A minibinder for a bacterial glutathione S-transferase domain-containing protein

The target is a bacterial glutathione S-transferase domain-containing protein: MLLYHGARPNPRAVRMFMAEKQLVIPMCDMDVDGGENRRPEFVVRNPAGQVPVLELNDGSWIAETGAIFQYLEETYPEPAFIGSNVEERAETRLWQRRIERRITEPLYAAFHYGKGFEMYKTRMLVLPECVPGPVALMEDGMRWLNALLSVHSTIVPRRLTIADMVLFAAIDFGAGVGWPLPIDLPHLARWFQGIADRPSAEFSLHPRSLQTGIHY

The starting design is a 70-residue minibinder: MEVLEQWFTEKGRVKLAVRFPSGNLAGGLAKTPDDEGYVPNRQALSEEEKELLRRAVREAVEERERERRR

Predicted structure:
Amino acid sequence: MLLYHGARPNPRAVRMFMAEKQLVIPMCDMDVDGGENRRPEFVVRNPAGQVPVLELNDGSWIAETGAIFQYLEETYPEPAFIGSNVEERAETRLWQRRIERRITEPLYAAFHYGKGFEMYKTRMLVLPECVPGPVALMEDGMRWLNALLSVHSTIVPRRLTIADMVLFAAIDFGAGVGWPLPIDLPHLARWFQGIADRPSAEFSLHPRSLQTGIHY
Amino acid sequence: MEVLEQWFTEKGRVKLAVRFPSGNLAGGLAKTPDDEGYVPNRQALSEEEKELLRRAVREAVEERERERRR
């Protein structure tokens, strides 16, 4: 297998998942800033033109971070970060969907329309006049999650899951691109630091982070 | 042994990815050459492979120190 990845939060979430599963998969580093992932030879195989992409041994491609997680956990079940049974997997999926809808999707929109506008205006529809909407949605979602986290160290109580990895990668990226974690969200801050202290959080960083000061 | 990735993180740890002569792959994160570090590899490394990683960490740290003295 080969992972096409790059200097972005979603590929980092996959690298973190791999590290936590103790998986070593060869990687192909795509120049996302330079638009290598937008070239015709890539887009013809992944119409989204995005990383991460997992190439299987038969040469087929699995795109989308969630699909890659599912494939890898079904192939390598232990340790589980989606779940060991149908109930655990359902709970992980519901939390992943909640944090994506409420936090990570608005965060990425705020980036693409705001600080990322010059880079992304030739790659997708960007709406710079709409930045306040996604920012407000992201902040509301973070406040909502902060209240729910309360005493827990993981989004799904008592289990480290892909929800933690996806959200951590997004928030760490967001801090570097104008959306720092608000100082008045102590439970979310404690959760963030707990994930940040894991060896996989440092191991999953892309070397471009040194050049840019942006964590991905 | 082939070094596929080598750089120092903001926390001053060396991050490595290598292919051993056996063809086995490993990644690692270590602070010093004597640090066993973080080696997220499902396959147990042989004593020879562990020694190769320790040497790679030592060489990276020594090279960084030489560069900083310039």
């Amino acid at each position: 297998m080969l992972l096409y990845h790059g200097a972005r939060p979603n590929p980092r979430a996959v690298r973190m998942f791999m590290a936590e599963k103790q998986l070593v998969i060869p990687m192909c580093d795509m120049d996302v800033d330079g638009g290598e992932n937008r070239r015709p030879e890539f887009v013809v195989r992944n119409p989204a033109g995005q990383v991460p992409v997992l190439e299987l041994n038969d040469g087929s491609w699995i795109a989308e971070t969630g699909a890659i997680f599912q494939y890898l956990e079904e192939t390598y079940p232990e340790p589980a970060f989606i779940g060991s049974n149908v109930e655990e997997r359902a709970e992980t999926r519901l939390w992943q969907r909640r944090i994506e809808r409420r936090i990570t999707e608005p965060l990425y929109a705020a980036f693409h329309y705001g600080k990322g506008f010059e880079m992304y205006k030739t790659r997708m529809l960007v709406l710079p006049e709409c930045v306040p909407g996604p920012v407000a949605l992201m902040e509301d979602g973070m406040r909502w999650l902060n209240a729910l986290l309360s005493v827990h160290s993981t989004i799904v109580p008592r289990r480290l899951t892909i929800a933690d990895m996806v959200l951590f990668a997004a928030i760490d990226f967001g801090a570097g691109v104008g959306w720092p974690l608000p100082i008045d969200l102590p439970h979310l801050a404690r959760w963030f630091q707990g994930i940040a202290d894991r060896p996989s959080a440092e191991f999953s960083l892309h070397p471009r982070s040194l050049q840019t000061g942006i964590h991905y | 042994m082939e070094v596929l990735e080598q750089w120092f993180t903001e926390k001053g740890r060396v991050k490595l990815a290598v292919r051993f002569p056996s063809g086995n792959l490993a990644g690692g994160l270590a602070k010093t050459p004597d640090d066993e570090g973080y080696v997220p590899n499902r396959q147990a490394l042989s004593e020879e492979e562990k020694e190769l990683l320790r040497r790679a960490v030592r060489e990276a740290v020594e090279e960084r120190e030489r560069e900083r003295r310039r």

The site spans two stretches of the target, one around Ala19 to Met27 and the other from Pro199 to His215, which includes the acidic Glu202 and the aromatic Phe203. The binder meets it with three strands and their neighbouring loops. All structures and binding effects here are inferred by computation, not observed. Each trial mutates the binder, starting from the best design so far, and the residues it touches are the target's.

The first trial puts glutamate in place of Gln6, lysine in place of Arg42 and alanine in place of Gln43. Only Arg42, in a loop, has steady contacts: it hydrogen-bonds to the backbone of Lys21, Gln22 and Glu78 and rests against Gln22, Leu23 and Tyr76. In which direction do these mutations push predicted binding? Upward, and all three are kept. None of the new residues holds a steady contact, so Arg42's network appears dispensable, though the contacts do not explain the gain.

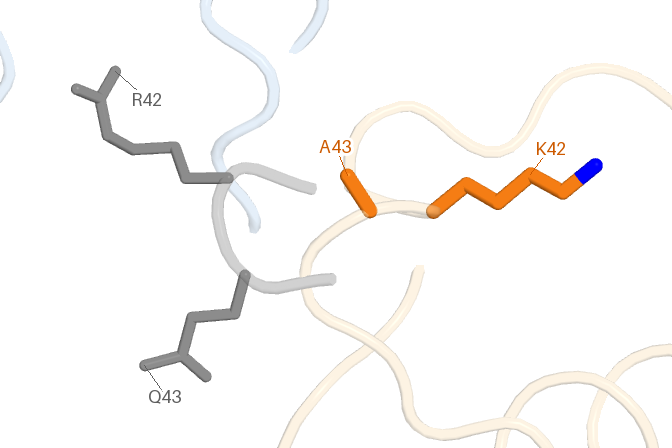
Lysine in place of Arg42 and alanine in place of Gln43, with no target residue near enough to draw; close-ups show old side chains gray, new ones orange and target residues blue. Throughout, dashed lines are the polar contacts of just the one model drawn; the text follows the consensus of the predictions, so the two can differ.

On the third strand, Leu25 lies against Val24 and Pro26, while Ala26 grazes Val24. The binder's Tyr38 hydrogen-bonds to the Ala19 backbone and covers Ala19, Pro199, Ser200 and Phe203. Does isoleucine in place of both Leu25 and Ala26, with glutamate in place of Tyr38, leave predicted affinity intact? No, it drops sharply, and the binder has no reliable placement. Swapping a ring for a charge on this largely nonpolar patch is a plausible cause, though the isoleucines may contribute.

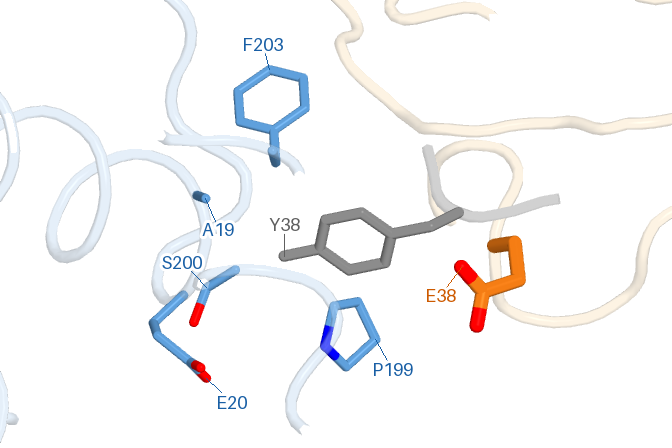
Glutamate in place of Tyr38, with target Ala19, Glu20, Pro199, Ser200 and Phe203.

Besides Ala26 brushing Val24, the binder has Gly28 just reaching Phe203 and Asn41 leaning on Val24. Do glycine in place of Ala26, phenylalanine in place of Gly28 and tyrosine in place of Asn41 make it bind better? No, it is predicted to bind far worse. Gly26 loses touch, Phe28 only grazes Phe203, and Tyr41 still meets Val24. The rings add no new partners and glycine may loosen the strand, but the cause is uncertain.

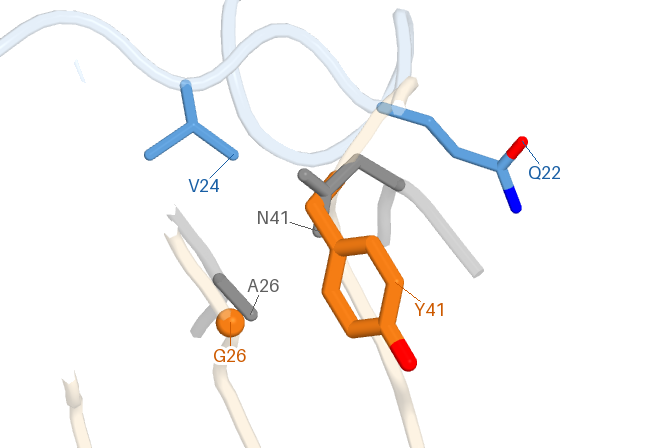
Tyrosine in place of Asn41 and glycine in place of Ala26, with target Gln22 and Val24.

On the first strand, Glu5 skims Met27 and Pro207, and Thr9 sits against Glu202 and hydrogen-bonds to it. How does a variant with arginine in place of Glu5 and methionine in place of Thr9 compare with the best design so far? Its predicted affinity falls far short, and its position on the target is uncertain. Methionine has no hydroxyl to offer Glu202, which may matter, as may the charge reversal.

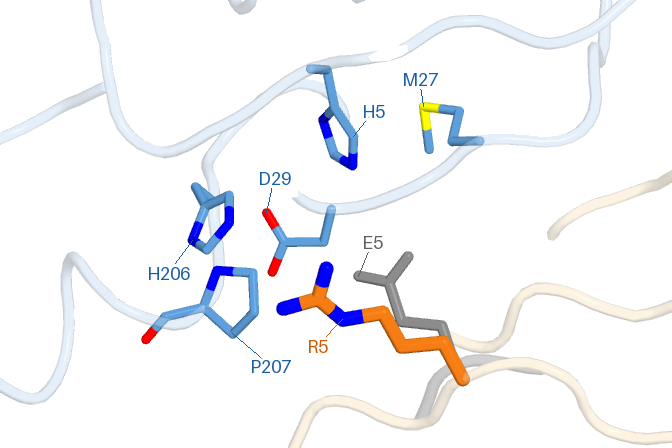
Arginine in place of Glu5, overlaid near target His5, Met27, Asp29, His206 and Pro207.

Lys15, on the second strand, lies along Phe203 and hydrogen-bonds to its backbone. What does threonine in place of Lys15 do to predicted binding? It impairs it severely, leaving no dependable binding arrangement. This lone mutation suggests that the position needs reach, since threonine is probably too short to cover the ring and bond to the backbone.

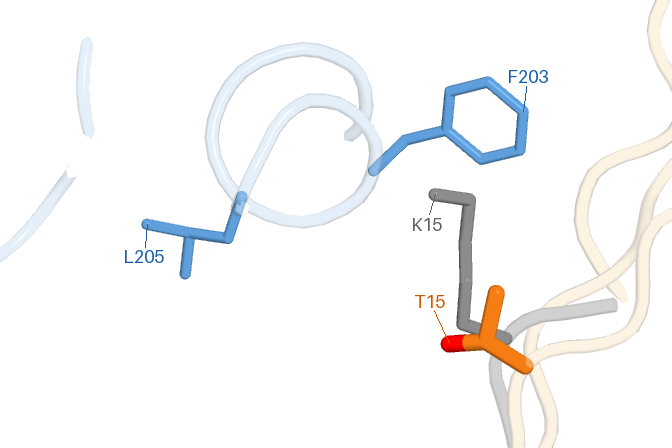
Threonine in place of Lys15, overlaid near target Phe203 and Leu205.

Return to Gly28, at the edge of Phe203, and Asn41, against Val24. Which way do alanine in place of Gly28 and tyrosine in place of Asn41 move predicted binding? Downward. Ala28 still only brushes Phe203, and Tyr41 has no steady partner. The binder's Lys15 gains a hydrogen bond to the Leu205 backbone, while its Arg13 stops packing against Glu202. Tyr41 features in both setbacks involving these positions, making it a suspect, though it is never tested alone.

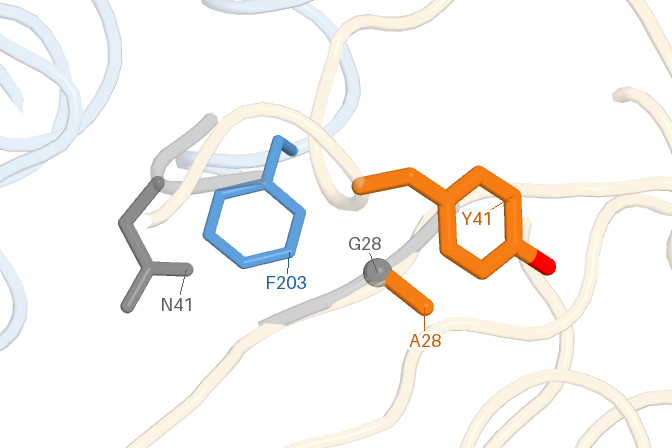
Tyrosine in place of Asn41 and alanine in place of Gly28, with target Phe203.

Arg13 rests on Glu202 and forms a salt bridge with it, beside the hold of Lys15 on Phe203. Does predicted affinity survive asparagine in place of Arg13 and phenylalanine in place of Lys15? No, it falls steeply, with no trustworthy placement. Asparagine lacks the charge for a salt bridge and the phenylalanine side chain cannot donate a hydrogen bond, so either loss could be responsible.

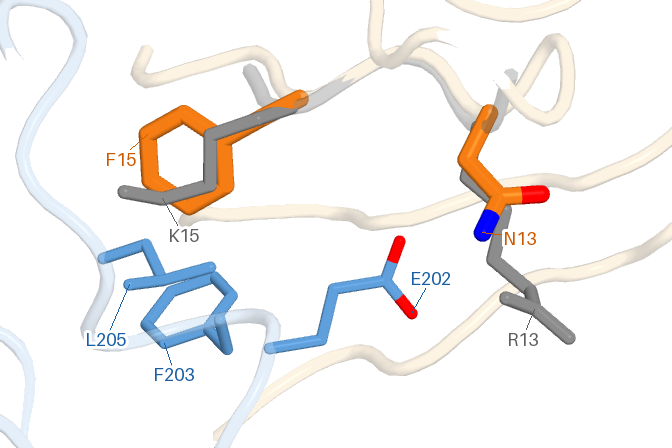
Asparagine in place of Arg13 and phenylalanine in place of Lys15, overlaid near target Glu202, Phe203 and Leu205.

The next trial puts aspartate in place of Glu5, methionine in place of Arg13 and lysine in place of Arg19. Arg13 pairs with Glu202, whereas Glu5 only skims Met27 and Pro207, and Arg19 skims Pro26. Does the binder now bind better? No, the prediction is much worse, and the complex is poorly defined. The other two mutations are conservative, so the lost positive charge at position 13 is the likeliest cause.

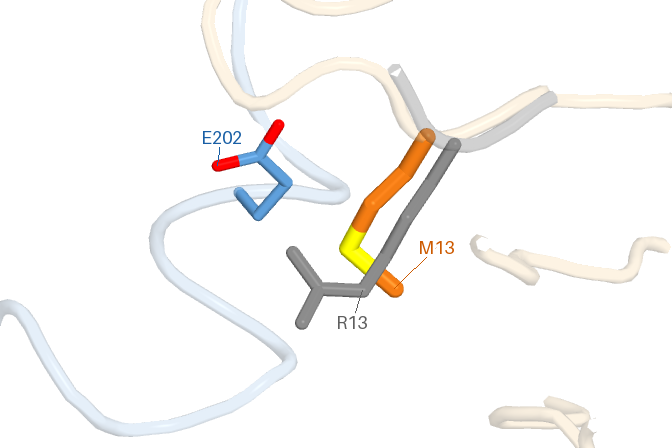
Methionine in place of Arg13, with target Glu202.

Lys11 lies against Glu202, Leu29 against Glu202 and Phe203, and Asn41 against Val24. How does the binder compare with glutamate in place of Lys11, isoleucine in place of Leu29 and valine in place of Asn41? It is predicted to fall well short, without settling into a clear position. Glu11 could repel Glu202, although the two newly branched residues might also fit poorly.

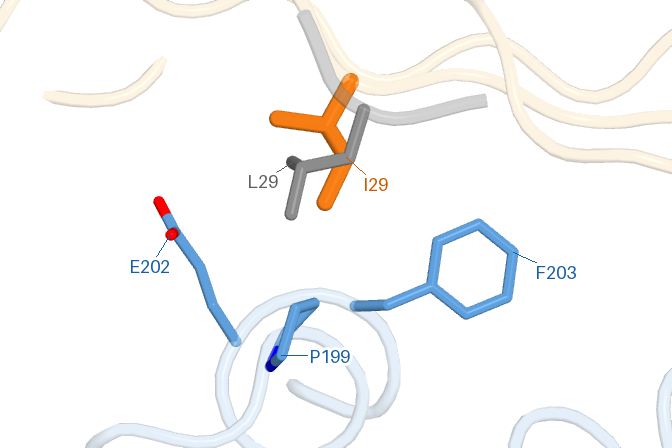
Isoleucine in place of Leu29, overlaid near target Pro199, Glu202 and Phe203.

Pro40 sits in a loop, against Ala19 and Phe203. What is the predicted effect of serine in place of Pro40? It greatly impairs binding. Ser40 merely brushes Gln22 and Val24, and the binder's Tyr38 loses Ser200, although its Lys15 gains a hydrogen bond to the Leu205 backbone. Proline probably supplies both a nonpolar surface and a stiff loop.

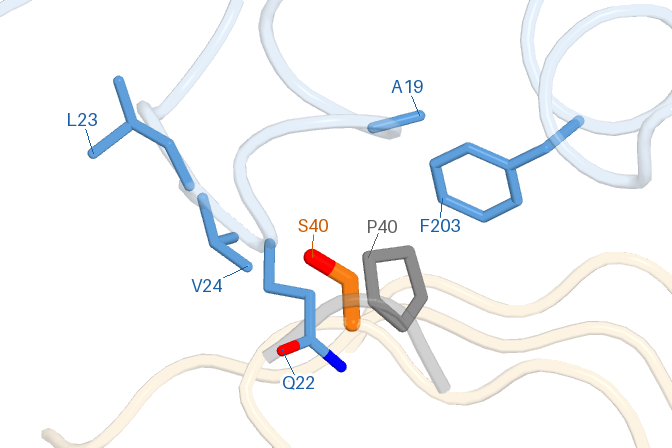
Serine in place of Pro40, with target Ala19, Gln22, Leu23, Val24 and Phe203.

Lys15 bonds to the backbone of Phe203 and Tyr38 to that of Ala19, and both touch Phe203. Where do arginine in place of Lys15 and phenylalanine in place of Tyr38 push predicted binding? Nowhere; it stays about level, and the mutations are not kept. Arg15 reproduces the lysine's contacts. Phe38 loses the hydrogen bond but still covers Ala19, Pro199, Ser200 and Phe203, suggesting that the ring matters more than the hydroxyl.

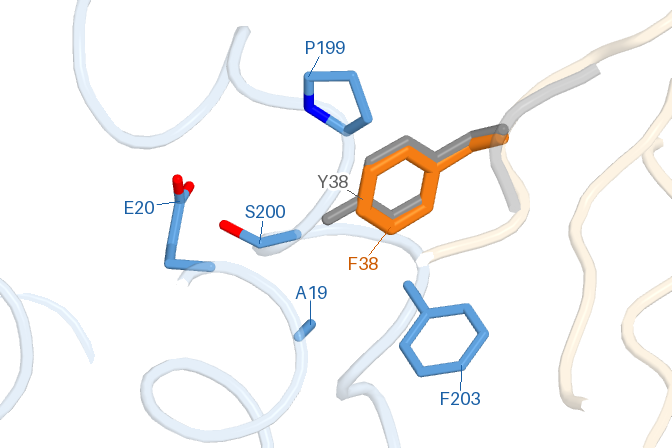
Phenylalanine in place of Tyr38, with target Ala19, Glu20, Pro199, Ser200 and Phe203.

Lys11 touches Glu202, while the loop residue Pro33 has no steady contact. Do aspartate in place of Lys11 and alanine in place of Pro33 leave predicted affinity intact? No, it drops a long way, and the binding geometry is uncertain. Both acids tried at position 11 accompany large losses, consistent with repulsion from Glu202, though removing proline could also loosen the binder.

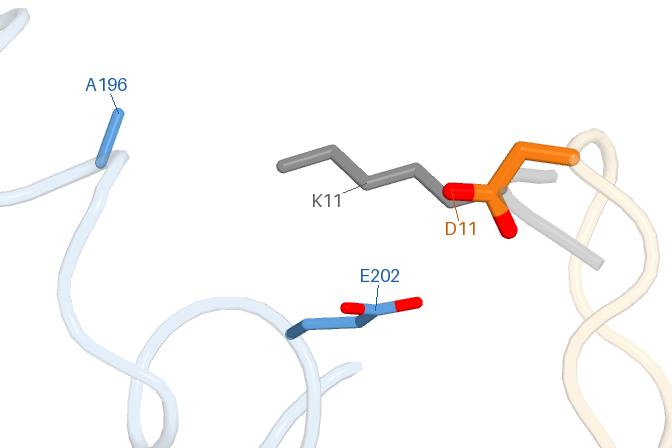
Aspartate in place of Lys11, overlaid near target Ala196 and Glu202.

Gly12, at the start of the second strand, makes no lasting contact. Does aspartate in place of Gly12 make the binder bind better? Yes, predicted binding goes up, and the mutation is carried forward. Asp12 has no steady contact either, and the binder's Arg13 stops packing on Glu202 while keeping its salt bridge. The contacts offer no explanation, but aspartate may steady the adjoining turn.

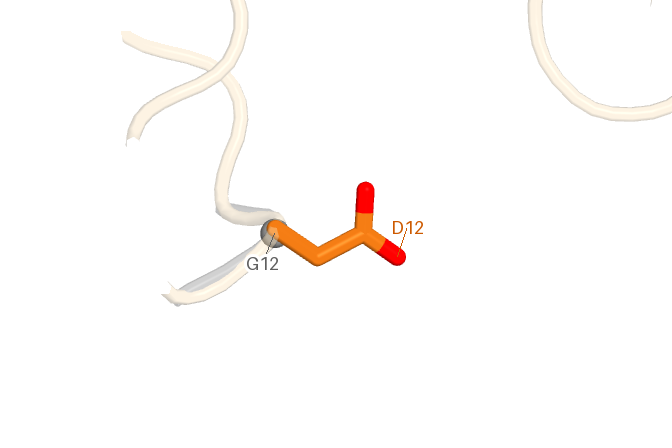
Aspartate in place of Gly12, with no target residue near enough to draw.

Gly28 just reaches Phe203, and Thr32, in a loop, touches nothing steadily. How does a variant with valine in place of Gly28 and serine in place of Thr32 compare with the best design so far? It is predicted to outperform it, and both mutations are kept. Val28 still only grazes Phe203, and Ser32 has no steady partner. Valine suits strands better than the glycine, or the alanine tried earlier, so it may firm up the fold, but its share of the gain is unknown.

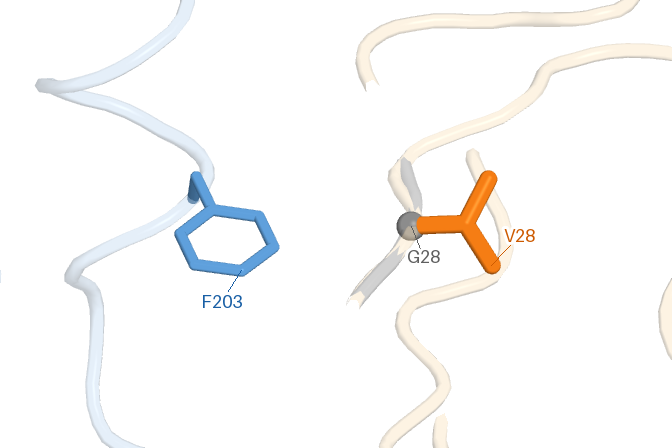
Valine in place of Gly28, with target Phe203.

Phe8 skims Leu210, Lys15 holds Phe203, and Leu29 lies on Glu202 and Phe203. What do tyrosine in place of Phe8, glutamate in place of Lys15 and phenylalanine in place of Leu29 do to predicted binding? They impair it heavily, and no convincing placement emerges. Glutamate cannot donate the backbone hydrogen bond, which fits the other results at position 15, though a bulkier Phe29 may also crowd the site.

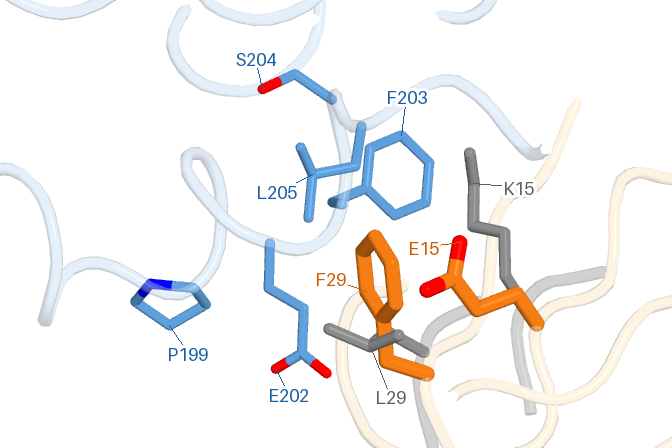
Glutamate in place of Lys15 and phenylalanine in place of Leu29, overlaid near target Pro199, Glu202, Phe203, Ser204 and Leu205.

The best design overall carries Glu6, Asp12, Val28, Ser32, Lys42 and Ala43: MEVLEEWFTEKDRVKLAVRFPSGNLAGVLAKSPDDEGYVPNKAALSEEEKELLRRAVREAVEERERERRR

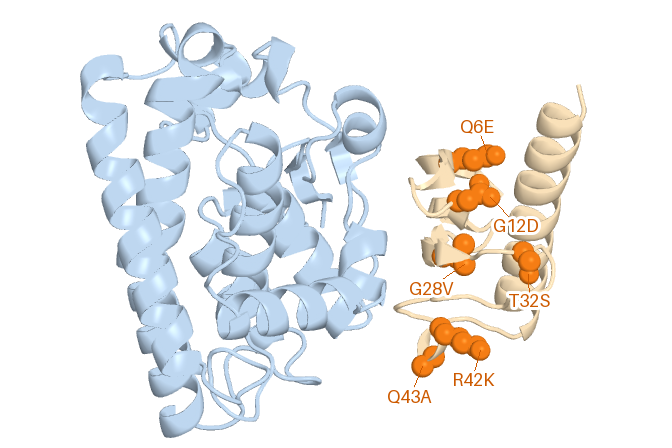
The final complex, with the target pale blue, the binder pale orange and side chains that differ from the start as orange spheres.

This design is predicted to bind far better than the starting one, and its interface is modelled with confidence. Its mutations all lie at the margins of that interface or outside it.

What, then, does this target want? The predictions favor surrounding its Glu202 with the binder's Thr9 hydroxyl and positively charged Lys11 and Arg13. At its Phe203, they favor a long, basic hydrogen-bond donor at binder position 15, along with Leu29, Pro40 and an aromatic ring at 38 that also covers the target's Ala19 and Pro199. The binder's Leu25 and Asn41 rest on Val24, its Glu10 bonds to His215, and its Trp7 covers Leu205, His206, Pro207 and Leu210, though Trp7 and Glu10 are never varied.

The predictions argue most directly against threonine at binder position 15 and serine at 40. From combined mutations, they also disfavor acids at 11, 15 and 38, a neutral residue at 13 and tyrosine at 41. They favor preserving the contacts around Glu202 and Phe203 and seeking gains in the binder positions that support them.